Minibinder mutations against a VapC45 PIN-like domain

The binder covers a mostly helical surface of the VapC45 PIN-like domain-containing protein from Burkholderiales. Two stretches of the target chain form this surface, with aliphatic and aromatic side chains lying among charged ones. The binder, a 90-residue minibinder, meets it with several β-strands and their loops. All structures and binding changes described here come from computation, and none has been observed in an experiment.

Target sequence: MKFFFDNNLSLHLAAGIRELCKGSHSIATEVIHLKERFPPATPDHEWIPSLGQEGGWAVISQDGLRKNDLEREALRKSGLMVFVLSKQWSDHKYWDKAQNLVRWWPAIEDYVTRVQGGAAVRVPWRMNGRFEQIRL

Starting binder: DEEIEVERMEFRGRPLVEARKGDKRLLRLPEERDGERVVFVLVGVRDELTRALFREDGTVVHSSSDGDPEVREEALAFAREALEFVRRNR

The two are predicted to dock like this:
């Protein structure tokens, strides 16, 4: 599975997760940030179809992939797996977000292996929660 | 309050160590690459992330960050200190 970090998340967070996924226990074959593939100002309705056409992508985002009708329609058509970090994540420093994402990461990978086709879910800050389905 | 504190946990059944000293933070994951035991660390210093790979003798194989080079060097220094502490206090 290939993992893509939206521009509203830190490049360093994506790079850190990439380093952790280099072990044999990860299903991740790629972990990239938007800036590594696209110009930073690339609209969501442009890169989402590109990833959808390639296939095998899961997207990690902080609170932004449904800003307008173009973005929502692109998500519906893309077949992408989308993980949206809840708003509570924004209240925390980079290290705390990185630590918490590392703790969540096995559950993110497990979800990706169990769900076929596109889905959008919210990732709560607290590990005692579960993924909440998001309607596109 | 410059004491190192350690919390031990698991990542996919593998031992994972978190260390802290004041505002500094480290996450440690033992790995083996090319038949050599190495240690991956993710380090938080002054709200910047540094990642690094260390040999058991403390040699840095690789490090990366986007921040100030002084912050990266501070992160590497903390990582060496924390890894030594963890080694001594197994």
């Amino acid at each position: 599975m290939k993992f893509f970090f939206d521009n509203n998340l830190s490049l360093h967070l994506a790079a850190g997760i990439r380093e952790l996924c280099k072990g044999s226990h990860s299903i991740a074959t790629e972990v990239i940030h938007l800036k590594e593939r696209f110009p930073p100002a690339t609209p969501d309705h442009e890169w989402i179809p590109s990833l959808g056409q390639e296939g095998g992508w899961a997207v990690i985002s902080q609170d932004g992939l449904r800003k307008n009708d173009l973005e929502r329609e692109a998500l519906r058509k893309s077949g992408l797996m989308v993980f949206v970090l809840s708003k509570q994540w924004s209240d925390h420093k980079y290290w705390d977000k990185a630590q918490n994402l590392v703790r969540w990461w096995p559950a993110i990978e497990d979800y990706v292996t169990r769900v076929q086709g596109g889905a959008a879910v919210r990732v709560p800050w607290r590990m005692n929660g579960r993924f909440e389905q998001i309607r596109l | 309050d410059e004491e190192i504190e350690v919390e031990r946990m698991e990542f996919r059944g593998r031992p994972l160590v978190e260390a802290r000293k004041g505002d500094k933070r480290l996450l440690r994951l033992p790995e083996e690459r090319d038949g050599e035991r190495v240690v991956f660390v993710l380090v938080g210093v002054r709200d910047e992330l540094t990642r690094a790979l260390f040999r058991e003798d403390g040699t840095v194989v690789h490090s990366s960050s986007d921040g100030d080079p002084e912050v990266r060097e501070e992160a590497l220094a903390f990582a060496r200190e924390a890894l030594e502490f963890v080694r001594r206090n197994r």

Each trial mutates the binder in the baseline, which is the best design so far. Mutations are carried forward only where stated.

Trial 1. V43Y replaces a strand 4 valine that only grazes target Trp95. The predicted effect on binding is unfavorable. The variant has no reliable placement on the target, so it is only a guess that the larger tyrosine lacks room.

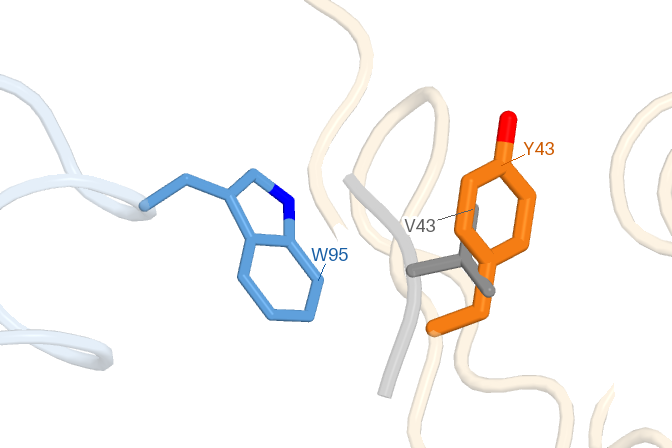
V43Y beside target Trp95, with the old side chain in gray, the new one in orange and the target residue in blue. Each close-up shows one of several predicted models, with close polar atoms joined by dashes; a bond that most other predictions lack is treated as absent in the text.

Trial 2. E31M on strand 3 and G44N on strand 4 replace residues that scarcely reach target Glu19 and Trp95, respectively. Versus the baseline, the pair is predicted to bind better, and both are carried forward. Binder Met31 now rests against target Glu19, and binder Asn44 against target Trp95. Binder Phe11 and Arg14 gain contacts, and binder Arg12 forms a backbone hydrogen bond with target His25. Added packing and the removal of an acid near another acid may both help, but neither mutation can be credited alone.

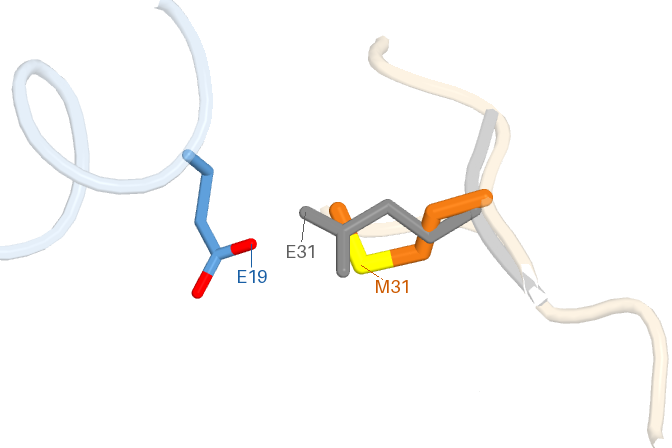
E31M beside target Glu19, with the old binder laid onto the new pose.

Trial 3. E10D shortens a strand 1 glutamate that has no lasting target contact. When evaluated, the mutation hurts predicted binding. The aspartate also stays clear of the target, while the salt bridge from binder Arg33 to target Glu19 disappears. The contacts do not explain this indirect effect.

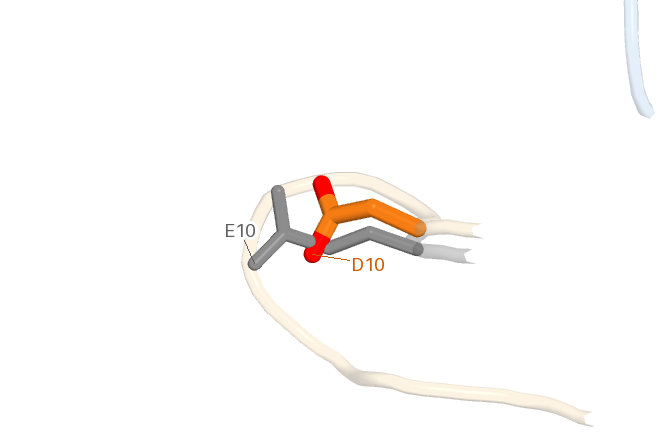
E10D, with no target residue close enough to be drawn.

Trial 4. R51F replaces a strand 5 arginine that lies against target His12 and hydrogen-bonds to it. The computed effect on binding is strongly negative. No dependable complex emerges. A rigid ring that cannot supply the hydrogen bond is probably a poor substitute for the flexible, polar arginine.

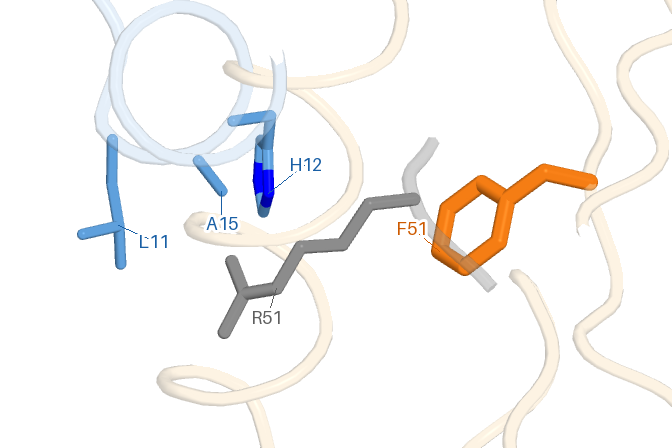
R51F laid onto the earlier design's pose, with target Leu11, His12 and Ala15.

Trial 5. L29V trims a strand 3 leucine that contacts target Glu19 and Leu20. The prediction for binding is unfavorable. The valine keeps only target Leu20, while binder Phe11 loses target Cys21 and binder Arg12 loses target His25. With this baseline's neighboring side chains, the shorter residue seems to change how the sheet sits.

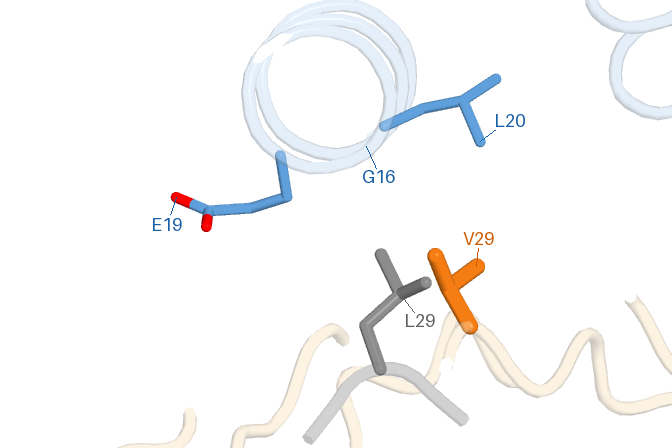
L29V with target Gly16, Glu19 and Leu20.

Trial 6. F11I and F40I replace two aromatic rings. Binder Phe11, on strand 1, touches target Leu20, Cys21, Ser24, Val102 and Trp105, while binder Phe40, on strand 4, covers target Ala15, Gly16 and Glu19. The pair is expected to bind far worse than the baseline. Its position on the target becomes uncertain. Isoleucine may not cover what a ring does, though this trial cannot separate the two sites.

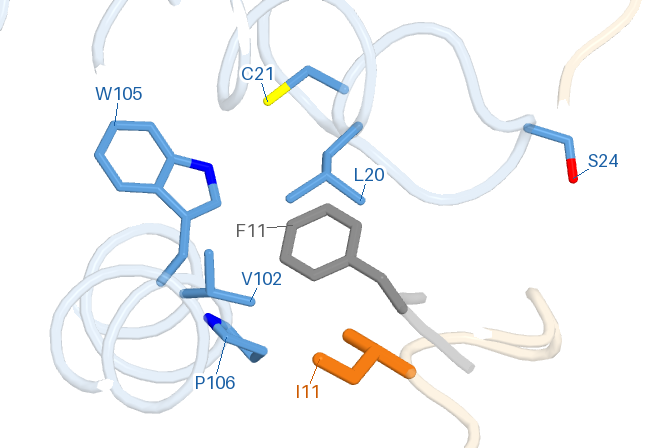
F11I with target Leu20, Cys21, Ser24, Val102, Trp105 and Pro106.

Trial 7. R25L and L27P alter two strand 3 residues that lean on target Trp95, with binder Leu27 also reaching target Leu20. Evaluated together, they badly hurt modelled binding. No clear binding mode remains. Proline lacks a backbone amide hydrogen and may distort the strand, but losing the arginine could also matter.

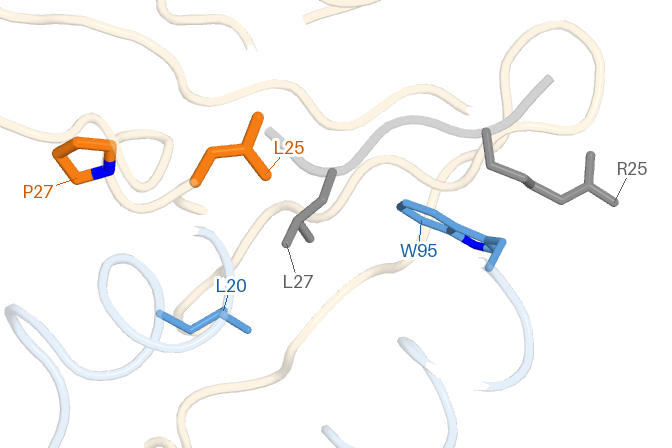
L27P and R25L laid onto the earlier design's pose, with target Leu20 and Trp95.

Trial 8. R25W changes only the strand 3 arginine lying against target Trp95. Its predicted effect on binding is strongly negative. The binder cannot be placed with confidence. A flexible arginine can lie along an aromatic face, and a bulky indole may be unable to fit the same space.

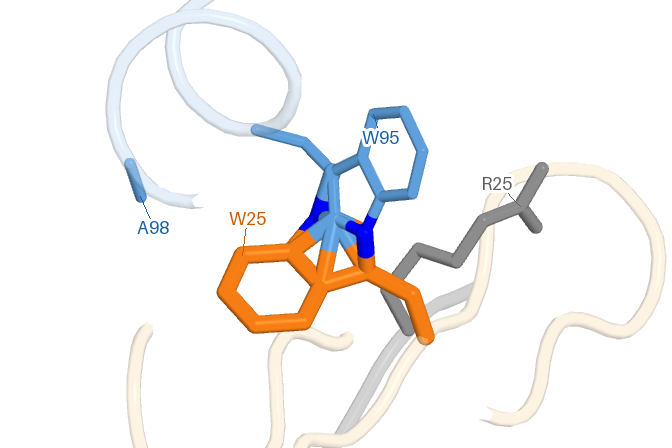
R25W with target Trp95 and Ala98.

Trial 9. F11W enlarges the strand 1 ring that sits among target Leu20, Cys21, Ser24, Val102 and Trp105. The computed change in binding is highly unfavorable. There is no trustworthy pose to inspect, but this mostly nonpolar hollow may be too tight for tryptophan.

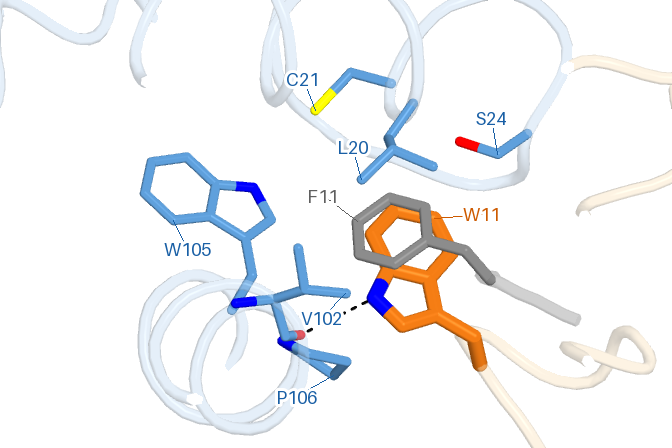
F11W with target Leu20, Cys21, Ser24, Val102, Trp105 and Pro106.

Trial 10. R14Y replaces a strand 2 arginine that hydrogen-bonds to the backbone of target Glu19 and Lys22 and touches target Gly23 and Ser24. Versus the baseline, it is predicted to bind worse. The tyrosine retains only target Ser24, and the binder's Arg12 and Glu18 lose packing against target His25 and Trp95, respectively. Arginine likely suits the exposed carbonyls near the end of the target helix better.

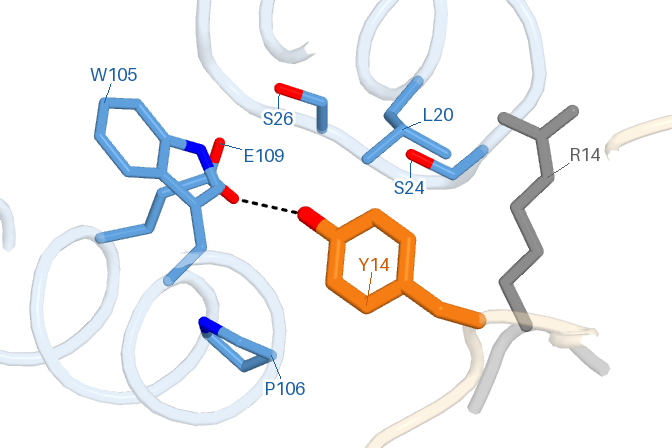
R14Y with target residues including Leu20, Ser24 and Ser26, the old binder laid onto the new pose.

Trial 11. F11N puts a small amide in place of the strand 1 ring that bridges target Leu20, Val102 and their neighbors. On evaluation, it greatly hurts predicted binding. No convincing complex forms. Together with the tryptophan result, this suggests that the hollow favors both the size and the nonpolar character of phenylalanine.

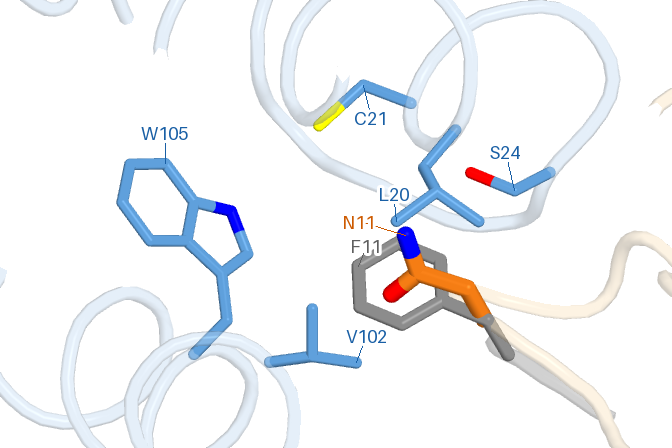
F11N laid onto the earlier design's pose, with target Leu20, Cys21, Ser24, Val102 and Trp105.

Trial 12. L29F and S64F replace the strand 3 leucine on target Glu19 and Leu20 and a strand 6 serine that brushes target His12. Their modelled effect on binding is negative. Binder Phe29 touches target Leu20 and Gly23, while binder Phe64 still hardly reaches the histidine. The binder's Arg12 loses target His25, and its Arg14 trades a backbone hydrogen bond at target Glu19 for one at Gly23. The ring at position 29 may displace this edge, but its share is not isolated.

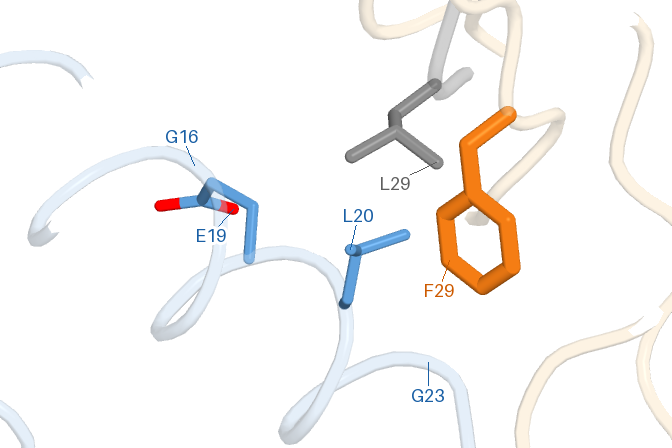
L29F with target Gly16, Glu19, Leu20 and Gly23.

Trial 13. M31A cuts back the strand 3 methionine resting on target Glu19. The predicted effect on binding is favorable, and the alanine joins the baseline. It only skims target Glu19. Binder Phe11 loses target Cys21, and binder Arg12 loses its backbone bond to target His25 and its salt bridge to target Asp110. These losses do not explain the gain, although a small side chain may let the sheet settle more comfortably.

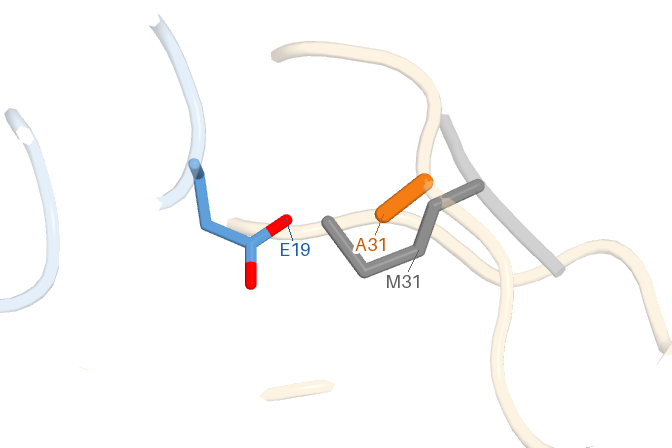
M31A beside target Glu19.

Trial 14. L29V again shortens the leucine touching target Glu19 and Leu20, now with alanine at binder position 31. It is predicted to bind better than the baseline and is kept. This time the valine holds both target residues. Only position 31 differs from trial 5, and residues two apart on a strand share a face, so removing the methionine plausibly lets valine come close enough.

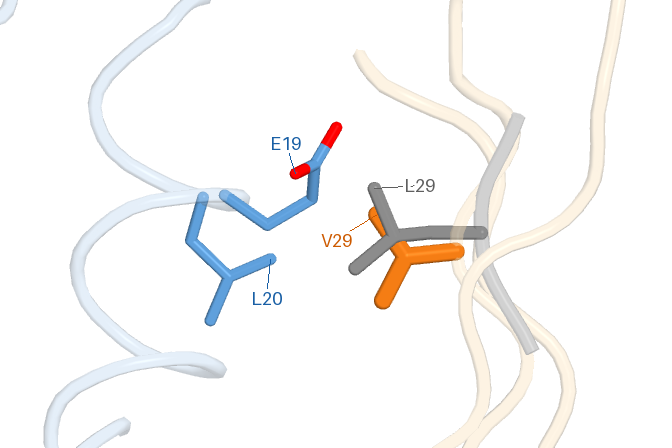
L29V with target Glu19 and Leu20.

Trial 15. E48K reverses the charge of a strand 5 residue with no persistent target contact. When evaluated, it helps computed binding and is carried forward. The lysine makes no steady contact either, but binder Asp66 gains a hydrogen bond to target Ser10. The benefit is presumably indirect, and it comes even though binder Arg51 now lies near the like-charged target Arg18.

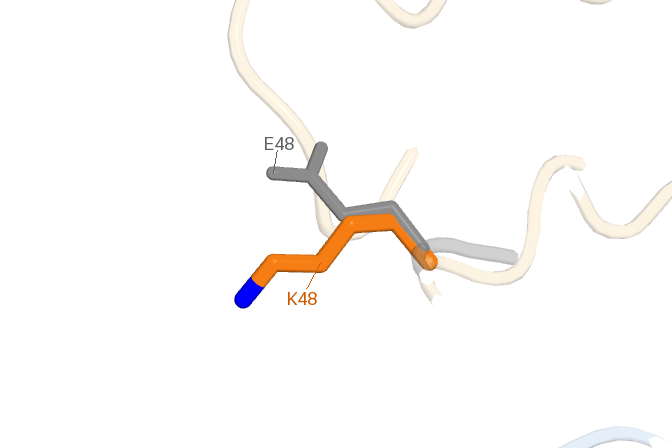
E48K, with no target residue near enough to be drawn.

Trial 16. F40I, now alone, replaces the strand 4 ring over target Ala15, Gly16 and Glu19. Its expected effect on binding is strongly negative. The binder has no well-defined position on the target. Alanine and glycine leave a shallow patch on a helix, which a flat ring probably covers better than a branched isoleucine.

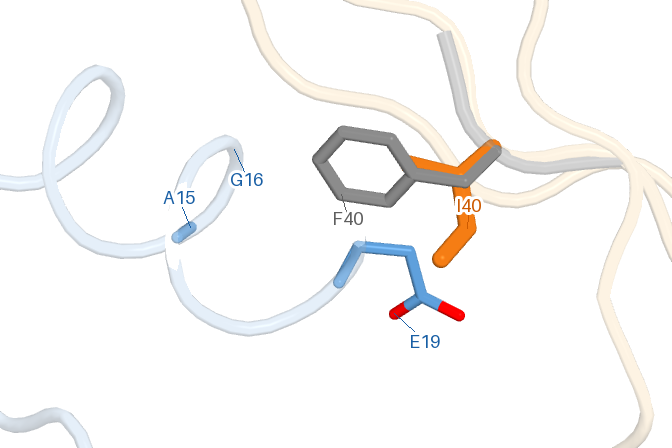
F40I laid onto the earlier design's pose, with target Ala15, Gly16 and Glu19.

Trial 17. L49V shortens a strand 5 leucine that touches target His12, Leu13 and Tyr94. The prediction for binding is highly unfavorable. The valine no longer reaches target Leu13, and the binder's Glu18, Ala31 and Asp47 lose packing against target Trp95, Glu19 and Lys93, respectively. Leucine's extra length appears to anchor this part of the sheet.

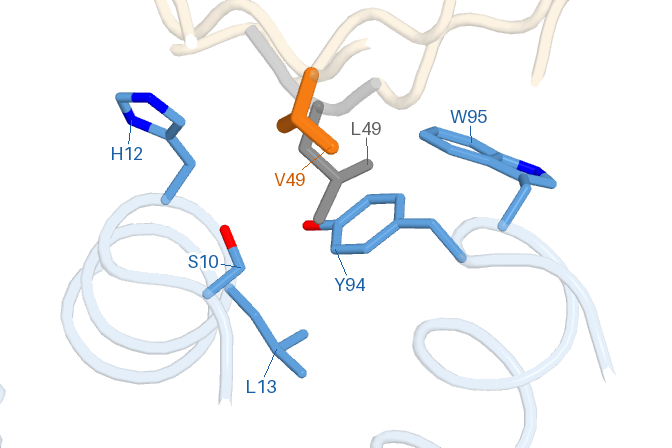
L49V with target Ser10, His12, Leu13, Tyr94 and Trp95.

Trial 18. V29M and R51M replace the strand 3 valine on target Glu19 and Leu20 and the strand 5 arginine on target His12 and Ala15, near target Arg18. Versus the baseline, the pair is predicted to bind far worse. Both methionines keep the old packing partners, and the like-charge pairing is gone. Binder Ser64 gains hydrogen bonds to target His12 as binder Asp66 loses one, and binder Arg12 leaves target His25. These shifts neither explain so large a drop nor single out one mutation.

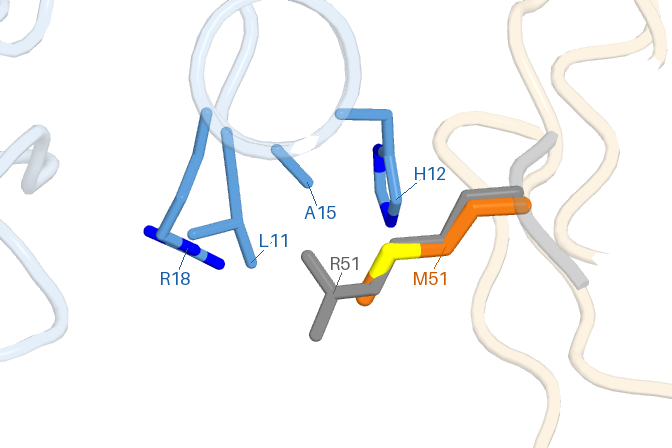
R51M with target Leu11, His12, Ala15 and Arg18.

Trial 19. R12M and R51L remove two binder arginines. The first, in a loop, touches target His25 and Pro106 and forms a salt bridge with target Glu109, while the second contacts target His12 and Ala15. Evaluated together, the mutations hurt predicted binding. Binder Met12 packs along target His25, Ser26, Pro106 and Glu109 and bonds to the histidine's backbone, but cannot form the salt bridge. Binder Leu51 keeps only target His12. Either loss could outweigh the new packing.

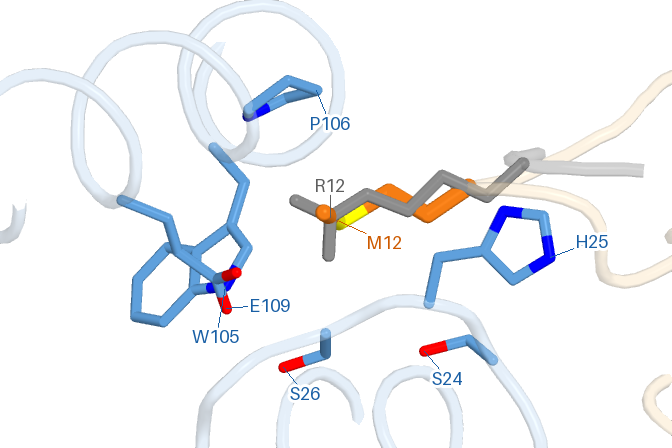
R12M with target Ser24, His25, Ser26, Trp105, Pro106 and Glu109.

The best design overall comes from trial 15. It carries L29V, E31A, G44N and E48K relative to the start and is predicted to bind far better, with a confidently modelled interface.

Final binder: DEEIEVERMEFRGRPLVEARKGDKRLLRVPAERDGERVVFVLVNVRDKLTRALFREDGTVVHSSSDGDPEVREEALAFAREALEFVRRNR

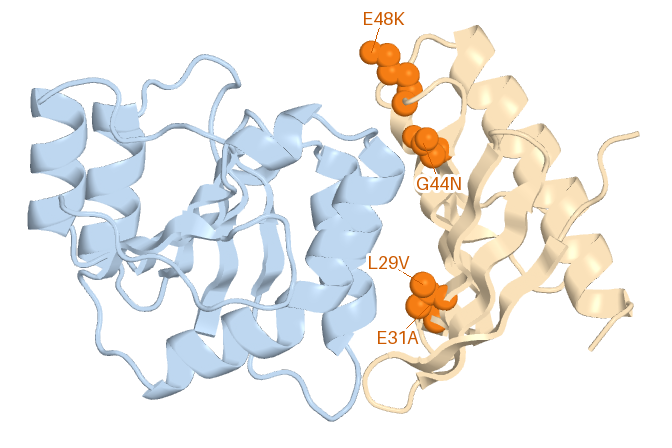
The whole final complex, with the target in pale blue, the binder in pale orange and the side chains that differ from the start as orange spheres.

The predictions favor a sheet with closely sized nonpolar anchors: binder Phe11 among target Leu20, Val102 and Pro106, binder Phe40 over target Ala15 and Gly16, and binder Leu49 reaching target Leu13. Target Trp95 is surrounded by the binder's Glu18, Arg25, Leu27, Leu42 and Asn44. Opposite target Glu19, small side chains are favored at binder positions 29 and 31, with valine helping at 29 only once 31 is alanine.

Around these anchors, the predictions favor keeping binder Arg12 by target Glu109, binder Arg14 at the end of the target helix and binder Arg51 by target His12, along with lysine at binder position 48. They argue against resizing the anchors, placing aromatic rings at binder positions 14, 25, 43 or 51, and trading interface arginines for nonpolar residues, even when that removes a nearby like charge.